# Editing a helical minibinder against 7,8-dihydroneopterin aldolase

The surface that the binder covered on 7,8-dihydroneopterin aldolase, here from a Gammaproteobacteria bacterium, was built largely from loops, with helix and strand at its margins. A 92-residue minibinder met it with two helices. All structures and binding effects below were computed, not measured, and may be mistaken.

Target sequence: MKGEVLLEALEVKCIIGILSHERATPQRLLLDVVMNTDFSKAATSDEVVDAVNYAEVADQLKTLAVEHQFWLVEKLVTEACRLILDQHPAVDQVTVTARKPDIMAGSLVVGARLTMNRA

Starting binder sequence: SNNYSASQLREILRRLAVIRNNLVSQQFSVLAQIRKVFRQIRKAKKSGASKGKLKKLENRKASLEKRFMKLHARAAKVVAGEKAAEEALAAQ

Predicted structure:
């Protein structure tokens, strides 16, 4: 029973980017996460231990983004995908999208998205 | 009267969209130049370039970043104008 566990619009204030003001001042970063997993056990047991701990994922991603002060959103999403797959064995595929909503005026949003499969 | 008609608001929106698209296009062009200079700085540091060469590159990056931020501020004013015109149009 394939399913998706979602984080949408997880907001982190962090250092990200190559511009001098980006290195000096945290900016908003919005993260979307899609974690593909088998729902069969959780759907049968109704037990929290049988589900992906999305709260732990959120905390891990916030820590990753704040501590590493990445230069490239591409590097950030790559490391986020690796972290999720390494720390959450029930996830067999993960998609992480990172968006910098404040870098450009108007509705234009710049970012990166990566899908990574468990090897 | 003192308010713009729907037809006038649509024309204002069309003109503002052209201005905004031009400013955003200029921002992307400046950003491309900043990324090129950043690469030159990284290469110069790896090769042990003189303090004078590094200073010139850093000054060029700073000048481009000032232009980027000026374009951002101008585009933000246009976006605010578009938002106001859209709200006025929706009220009709």
């Amino acid at each position: 029973m394939k399913g998706e566990v979602l984080l949408e619009a997880l907001e982190v204030k962090c250092i990200i980017g190559i511009l001098s003001h980006e290195r000096a001042t945290p900016q908003r970063l919005l993260l979307d996460v899609v974690m593909n997993t088998d729902f069969s056990k959780a759907a049968t047991s109704d037990e929290v231990v049988d589900a992906v701990n999305y709260a732990e994922v959120a905390d891990q991603l916030k820590t990753l983004a704040v501590e590493h002060q990445f230069w490239l959103v591409e590097k950030l999403v790559t490391e986020a995908c690796r972290l999720i797959l390494d720390q959450h064995p029930a996830v067999d595929q993960v998609t992480v999208t990172a968006r910098k909503p404040d870098i450009m005026a108007g509705s234009l949003v710049v970012g990166a998205r990566l899908t990574m499969n468990r090897a | 009267s003192n308010n713009y008609s729907a037809s006038q608001l649509r024309e204002i929106l069309r003109r503002l969209a052209v201005i905004r698209n031009n400013l955003v296009s200029q921002q992307f062009s400046v950003l491309a130049q900043i990324r090129k200079v950043f690469r030159q700085i990284r290469k110069a540091k790896k090769s042990g370039a003189s303090k004078g060469k590094l200073k010139k590159l850093e000054n060029r990056k700073a000048s481009l970043e000032k232009r980027f931020m000026k374009l951002h501020a101008r585009a933000a004013k246009v976006v605010a104008g578009e938002k106001a015109a859209e709200e006025a149009l929706a009220a009709q």

At the start, the binder's first helix brought Q27 and F28 to target M104, and I34, R35 and F38 to the patch formed by target I18, L19 and W71. On its second helix, E65 hydrogen-bonded to target S20, while F68 lay against target L19, I103 and M104. Each design was made from, and compared with, the parent sequence, meaning the best one found up to that point. Edited positions always belong to the binder.

## F38→K and V79→I

The prediction flagged F38→K with V79→I as a possible affinity loss. In the parent, F38 rested on target I18 and W71, and V79 on target A105. The variant could not be placed reliably, so its contacts were unknown. A charged lysine may have suited that nonpolar patch poorly, but the two edits could not be separated. Neither was kept.

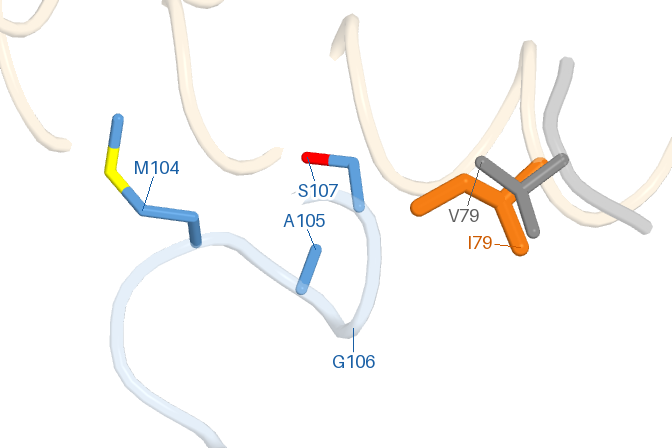
V79→I near target M104, A105, G106 and S107, with the old side chain gray, the new one orange and the target's residues blue. In every panel, a dashed line is a polar contact in that particular model; the text follows the consensus of the predictions, so the two can differ.

## F28→D and F68→Y

For F28→D with F68→Y, the predicted call was little change in binding. The short aspartate only grazed target M104 and L108, which F28 had packed against. Y68 stayed on target L19 and M104 and traded packing on I103 for a hydrogen bond to its backbone, while binder I34 gained target I18. Gains and losses may have cancelled, and the parent stayed.

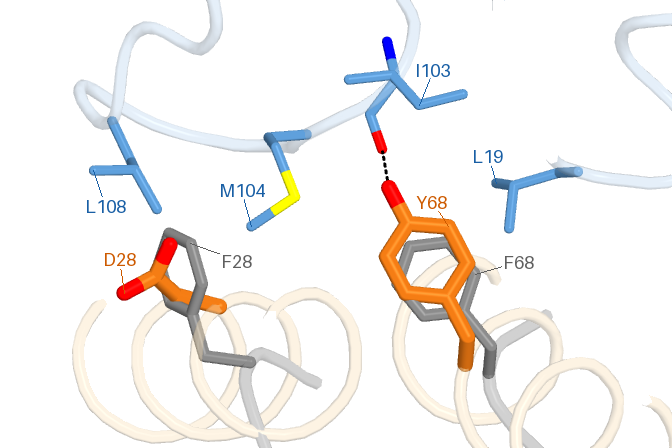
F68→Y and F28→D with target L19, I103, M104 and L108.

## Q27→N

Q27→N left the computed affinity about where it was. Asparagine carries the same amide on a shorter chain, and it still reached target M104. Elsewhere, binder R20 touched target S107, and binder H72 hydrogen-bonded to the backbone of target D102 and A105. These extra contacts brought no evident advantage, and the edit was set aside.

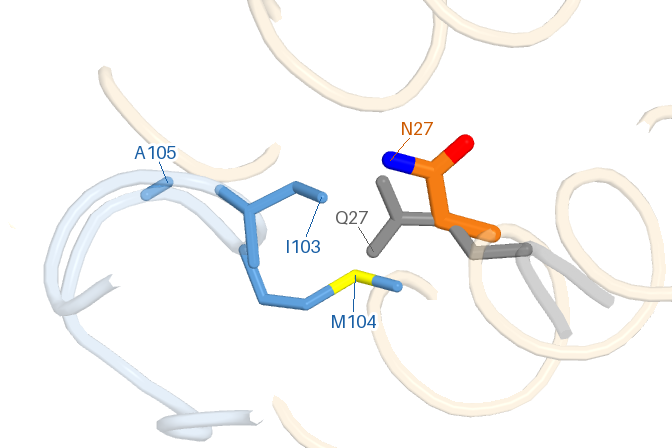
Q27→N beside target I103, M104 and A105.

## R35→Y and M69→T

Predicted binding dropped with R35→Y and M69→T. The long, flexible R35 and M69 had leaned on target I18 and H21, respectively. A rigid ring and a short branched side chain may have been unable to do the same, though the model gave no dependable arrangement to check. Both edits were discarded.

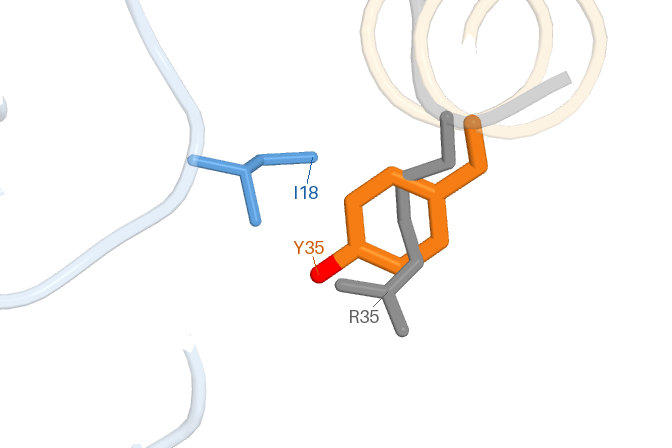
R35→Y next to target I18.

## Q27→V and R35→F

The Q27→V, R35→F variant was predicted to bind the target worse. Its position on the target was uncertain, leaving the fate of the parent's contacts, Q27 with target M104 and R35 with target I18, unknown. Making both residues nonpolar did not help, despite their nonpolar partners. As in the previous design, a ring at 35 came with another edit and could not be blamed alone. The parent was retained.

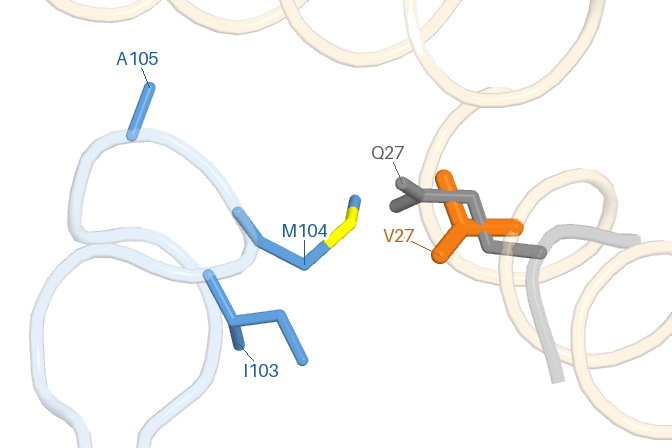
Q27→V beside target I103, M104 and A105.

## F28→W

For modelled binding, F28→W was inconsequential. Tryptophan preserved the packing on target M104 and L108 and extended to V110, on a strand. There was apparently room for a larger ring, but touching more of the target gave no clear benefit, so F28 remained.

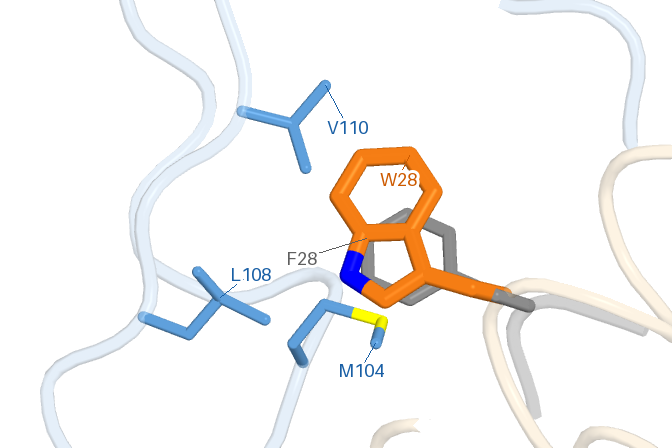
F28→W with target M104, L108 and V110.

## F28→V and I34→G

F28→V with I34→G raised a flag for a possible loss of predicted affinity, and no trustworthy complex emerged. Both edits removed nonpolar bulk, from beside target M104 and L108 at position 28 and from beside target L19 at 34. Glycine also tends to destabilize helices. Since the design with aspartate at 28 had held level, the glycine was a plausible but unproven cause. Neither edit went forward.

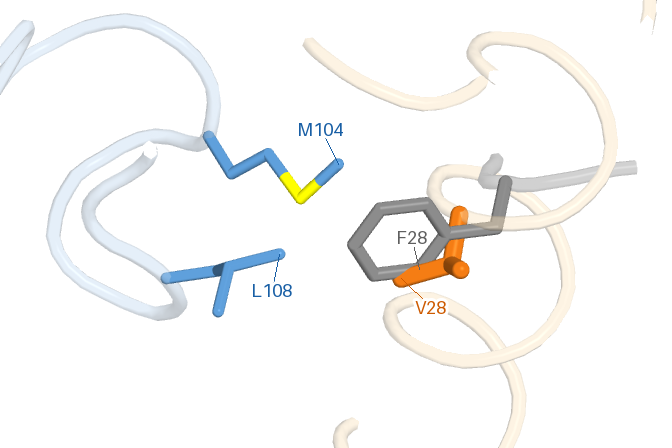
F28→V near target M104 and L108.

## L31→E

The computed verdict on L31→E was reduced binding. Leucine had only brushed target L19, and the glutamate variant had no well-defined placement. That so light a contact mattered suggested that the surroundings were unfriendly to a carboxylate, which is costly to shield from water among nonpolar groups. The edit was dropped.

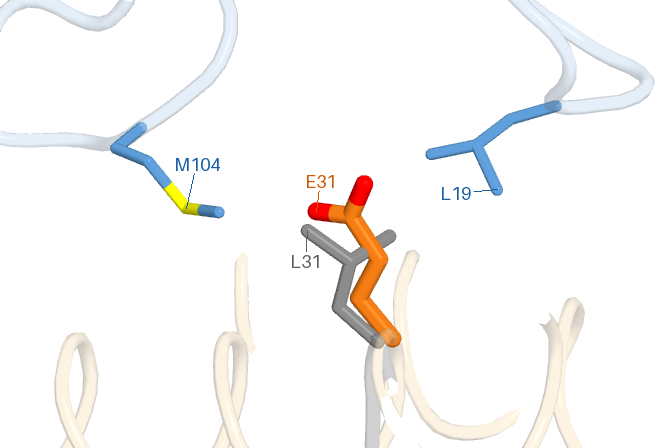
L31→E near target L19 and M104.

## F38→Y and A75→T

Together, F38→Y and A75→T weakened the predicted affinity. Each added a hydroxyl, one where F38 had met target I18 and W71, the other where A75 had just reached target A105. An unpaired polar group or crowding could have been responsible, but the modelled complex was too uncertain to tell. The parent was unchanged.

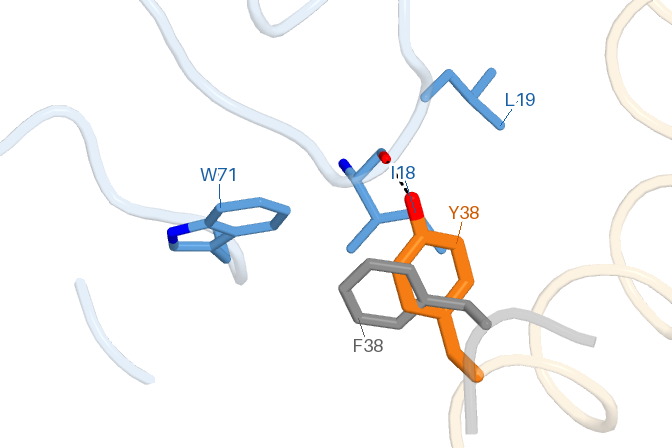
F38→Y with target I18, L19 and W71.

## F38→W and H72→D

Given F38→W and H72→D, predicted binding rose. W38 held on to target I18 and W71 and also reached L72, so its broad indole covered more of the nonpolar patch. On the second helix, binder D72 kept the histidine's packing on target M104 and A105 and added a hydrogen bond to the A105 backbone. Exposed loop backbone offers such partners to a short polar side chain. Binder R20 also settled against target G106.

Either edit could have supplied the gain, since neither was tried alone. Both were carried forward in the new parent sequence.

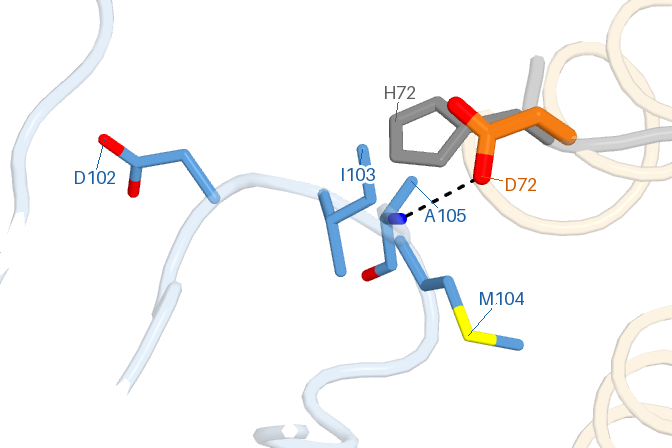
H72→D beside target D102, I103, M104 and A105.

## N22→S and A75→I

The variant with N22→S and A75→I was expected to bind less well than this parent. Position 22 made no lasting contact with the target as either residue. A75 had lightly touched target A105 and G106, whereas isoleucine pressed on A105, and binder R20 lost its contact with G106. The added bulk may have held the binder off this loop. Neither edit was adopted.

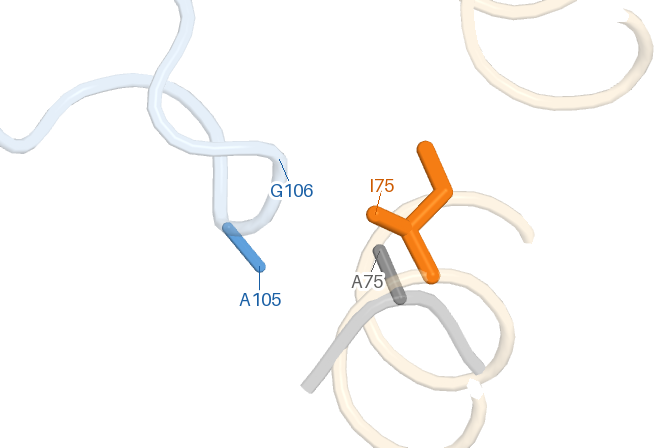
A75→I next to target A105 and G106.

## F68→L

In the prediction, F68→L was harmful to binding. Leucine touched target L19 and M104, just as phenylalanine did in this parent. The losses appeared on the binder's other helix, where R20 left target G106, V24 left target L108 and F28 left target M104. The ring may therefore have helped set how the whole binder sat. F68 was kept.

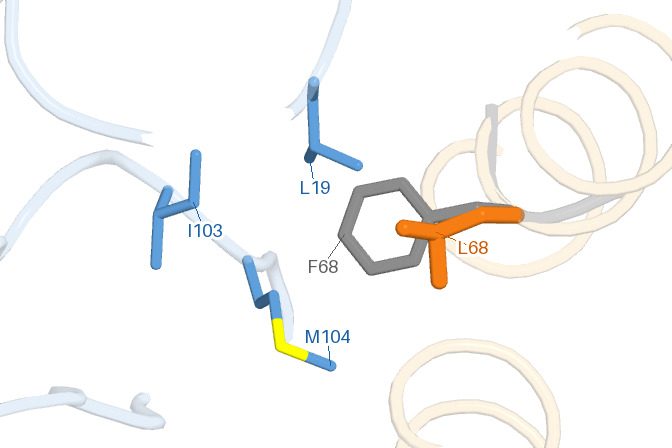
F68→L with target L19, I103 and M104.

## A75→I

On its own, A75→I was flagged as a possible loss of computed affinity. Isoleucine again packed against target A105, while binder R20 and V24 lost target G106 and L108, respectively. This edit was thus enough for a decline without N22→S. Closer packing at one spot seemed to cost contacts farther along the loop, and alanine stayed.

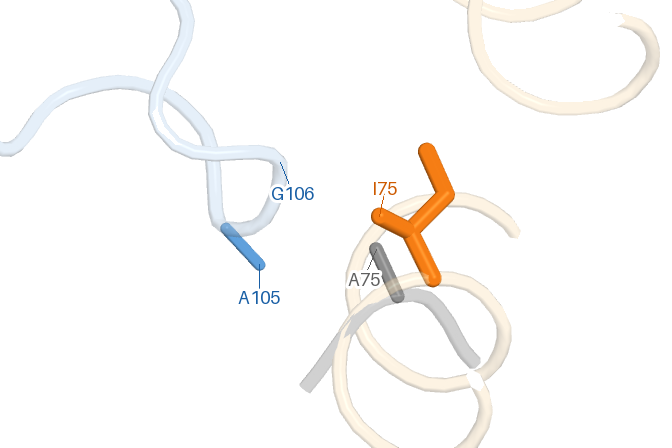
The single edit A75→I beside target A105 and G106.

## L31→Y

The predicted call on L31→Y was greatly enhanced binding. Leucine had made only glancing contact with target L19 and M104. Tyrosine packed against both, reached I103 and hydrogen-bonded to K100, on a target strand. Binder F68 also gained target H21, although binder D72 gave up target M104.

The likely explanation was that the ring filled an underused nonpolar space between two loops while its hydroxyl found a polar partner. This would also fit the poor showing of glutamate, which brought charge without a broad nonpolar face. L31→Y joined the parent sequence.

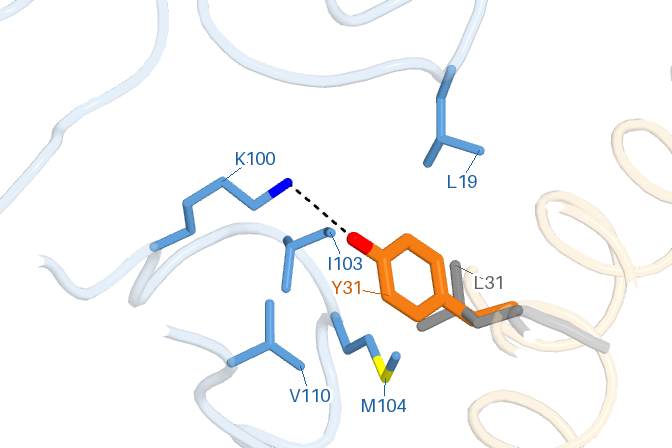
L31→Y among target L19, K100, I103, M104 and V110.

## R35→K and F68→A

R35→K with F68→A sharply weakened the predicted affinity and left no reliable complex. In this parent, R35 packed on target I18 and formed a salt bridge with target E74, while F68 contacted target L19, H21 and M104. Lysine kept the charge but had less reach and hydrogen-bonding capacity, and alanine removed the ring entirely. The earlier leucine result made position 68 a suspect, without clearing the lysine. Both edits were rejected.

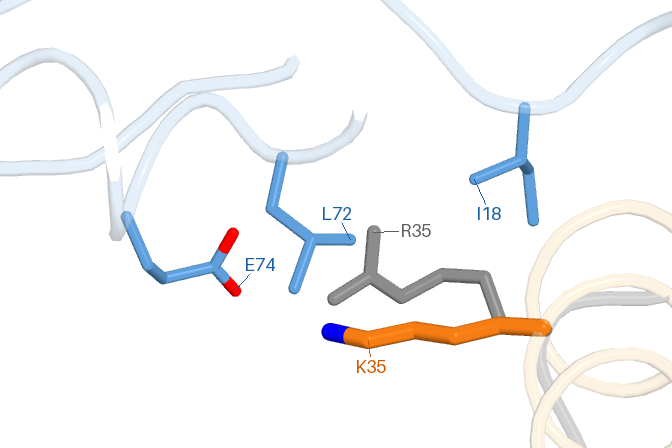
R35→K near target I18, L72 and E74, with the variant laid onto the earlier design's pose.

## Y31→E and W38→Y

With Y31→E and W38→Y, modelled binding fell steeply, and the binder could not be positioned with confidence. Glutamate might in principle have paired with target K100, but it could not replace the ring's packing on target L19, I103 and M104. Tyrosine at 38 offered less nonpolar surface to target I18, W71 and L72. Both residues had appeared in weaker designs before, and their shares here were unknown. The parent stood.

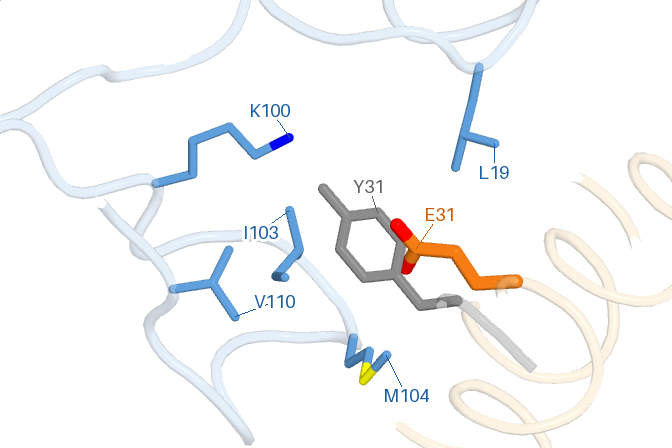
Y31→E with target L19, K100, I103, M104 and V110.

## F68→W

The F68→W variant bound the target worse in the prediction. Tryptophan retained target L19, H21 and M104 and added I103. However, binder Y31 lost target I103 and M104, and binder M69 lost target H21. New contacts, of binder Y31 and I34 with target I18 and binder V24 with target M104, evidently did not compensate. The larger ring seemed to compete with Y31 for the same surface, and it was not kept.

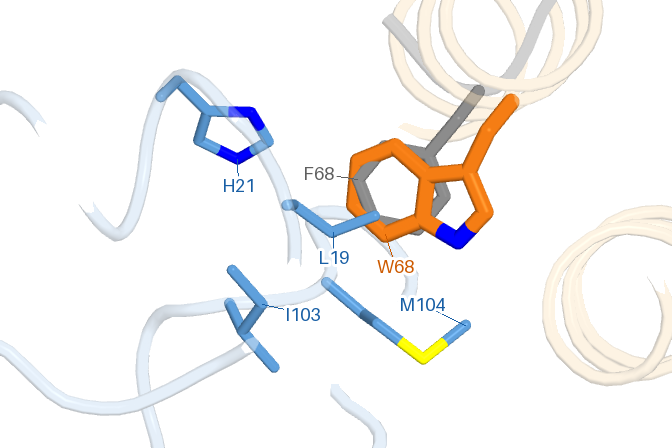
F68→W among target L19, H21, I103 and M104.

## F28→Y

For predicted binding, F28→Y was severely harmful. F28 had rested on target M104, L108 and V110, and the variant yielded no credible placement. A buried hydroxyl was one possible cause, but aspartate (alongside F68→Y) and tryptophan had been tolerated here in the starting binder. The contacts did not explain the size of the loss. Phenylalanine remained.

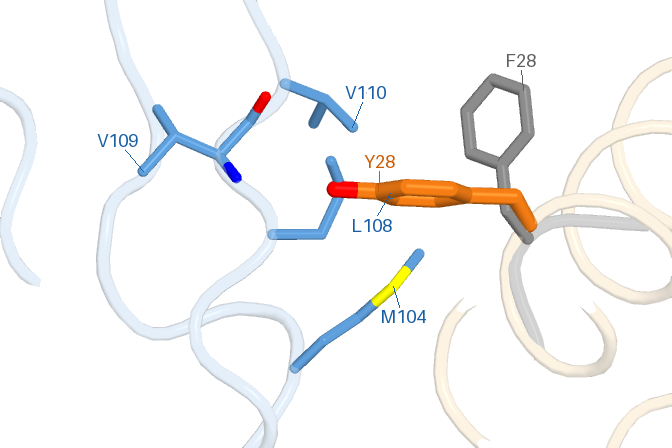
F28→Y near target M104, L108, V109 and V110, with the variant laid onto the earlier design's pose.

## The final design and what the target favored

The best design carried L31→Y, F38→W and H72→D. It was predicted to bind far better than the start, with a confidently modelled interface.

Final binder sequence: SNNYSASQLREILRRLAVIRNNLVSQQFSVYAQIRKVWRQIRKAKKSGASKGKLKKLENRKASLEKRFMKLDARAAKVVAGEKAAEEALAAQ

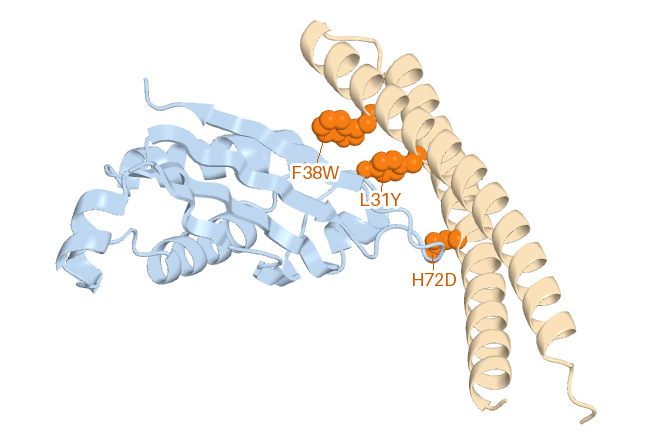
The whole final complex, with the target pale blue, the binder pale orange and the side chains that differ from the start as orange spheres.

The predictions favored aromatic side chains sized to their sites. The clearest case was binder Y31, with its ring on target L19, I103 and M104 and a hydrogen bond to K100. Next to it, F68 did better than either leucine or tryptophan. W38 on target I18, W71 and L72 was favored jointly with D72, a short polar residue at the backbone of target A105. Phenylalanine was the safest choice at 28, against target M104, L108 and V110.

Around these, the model retained the nonpolar I34 on target L19, the long, positive R35 opposite target E74, and M69 on target H21, all of which were changed only in pairs of edits. Binder K61 and E65 hydrogen-bonded to the target's I18 backbone and S20, respectively, but were never varied.

The predictions argued against glutamate at 31, tyrosine at 28 in the final setting, and added bulk at 75, where alanine appeared to let binder R20 and V24 reach the target's G106 and L108. Overall, they favored filling the space between the target's loops without displacing neighboring contacts.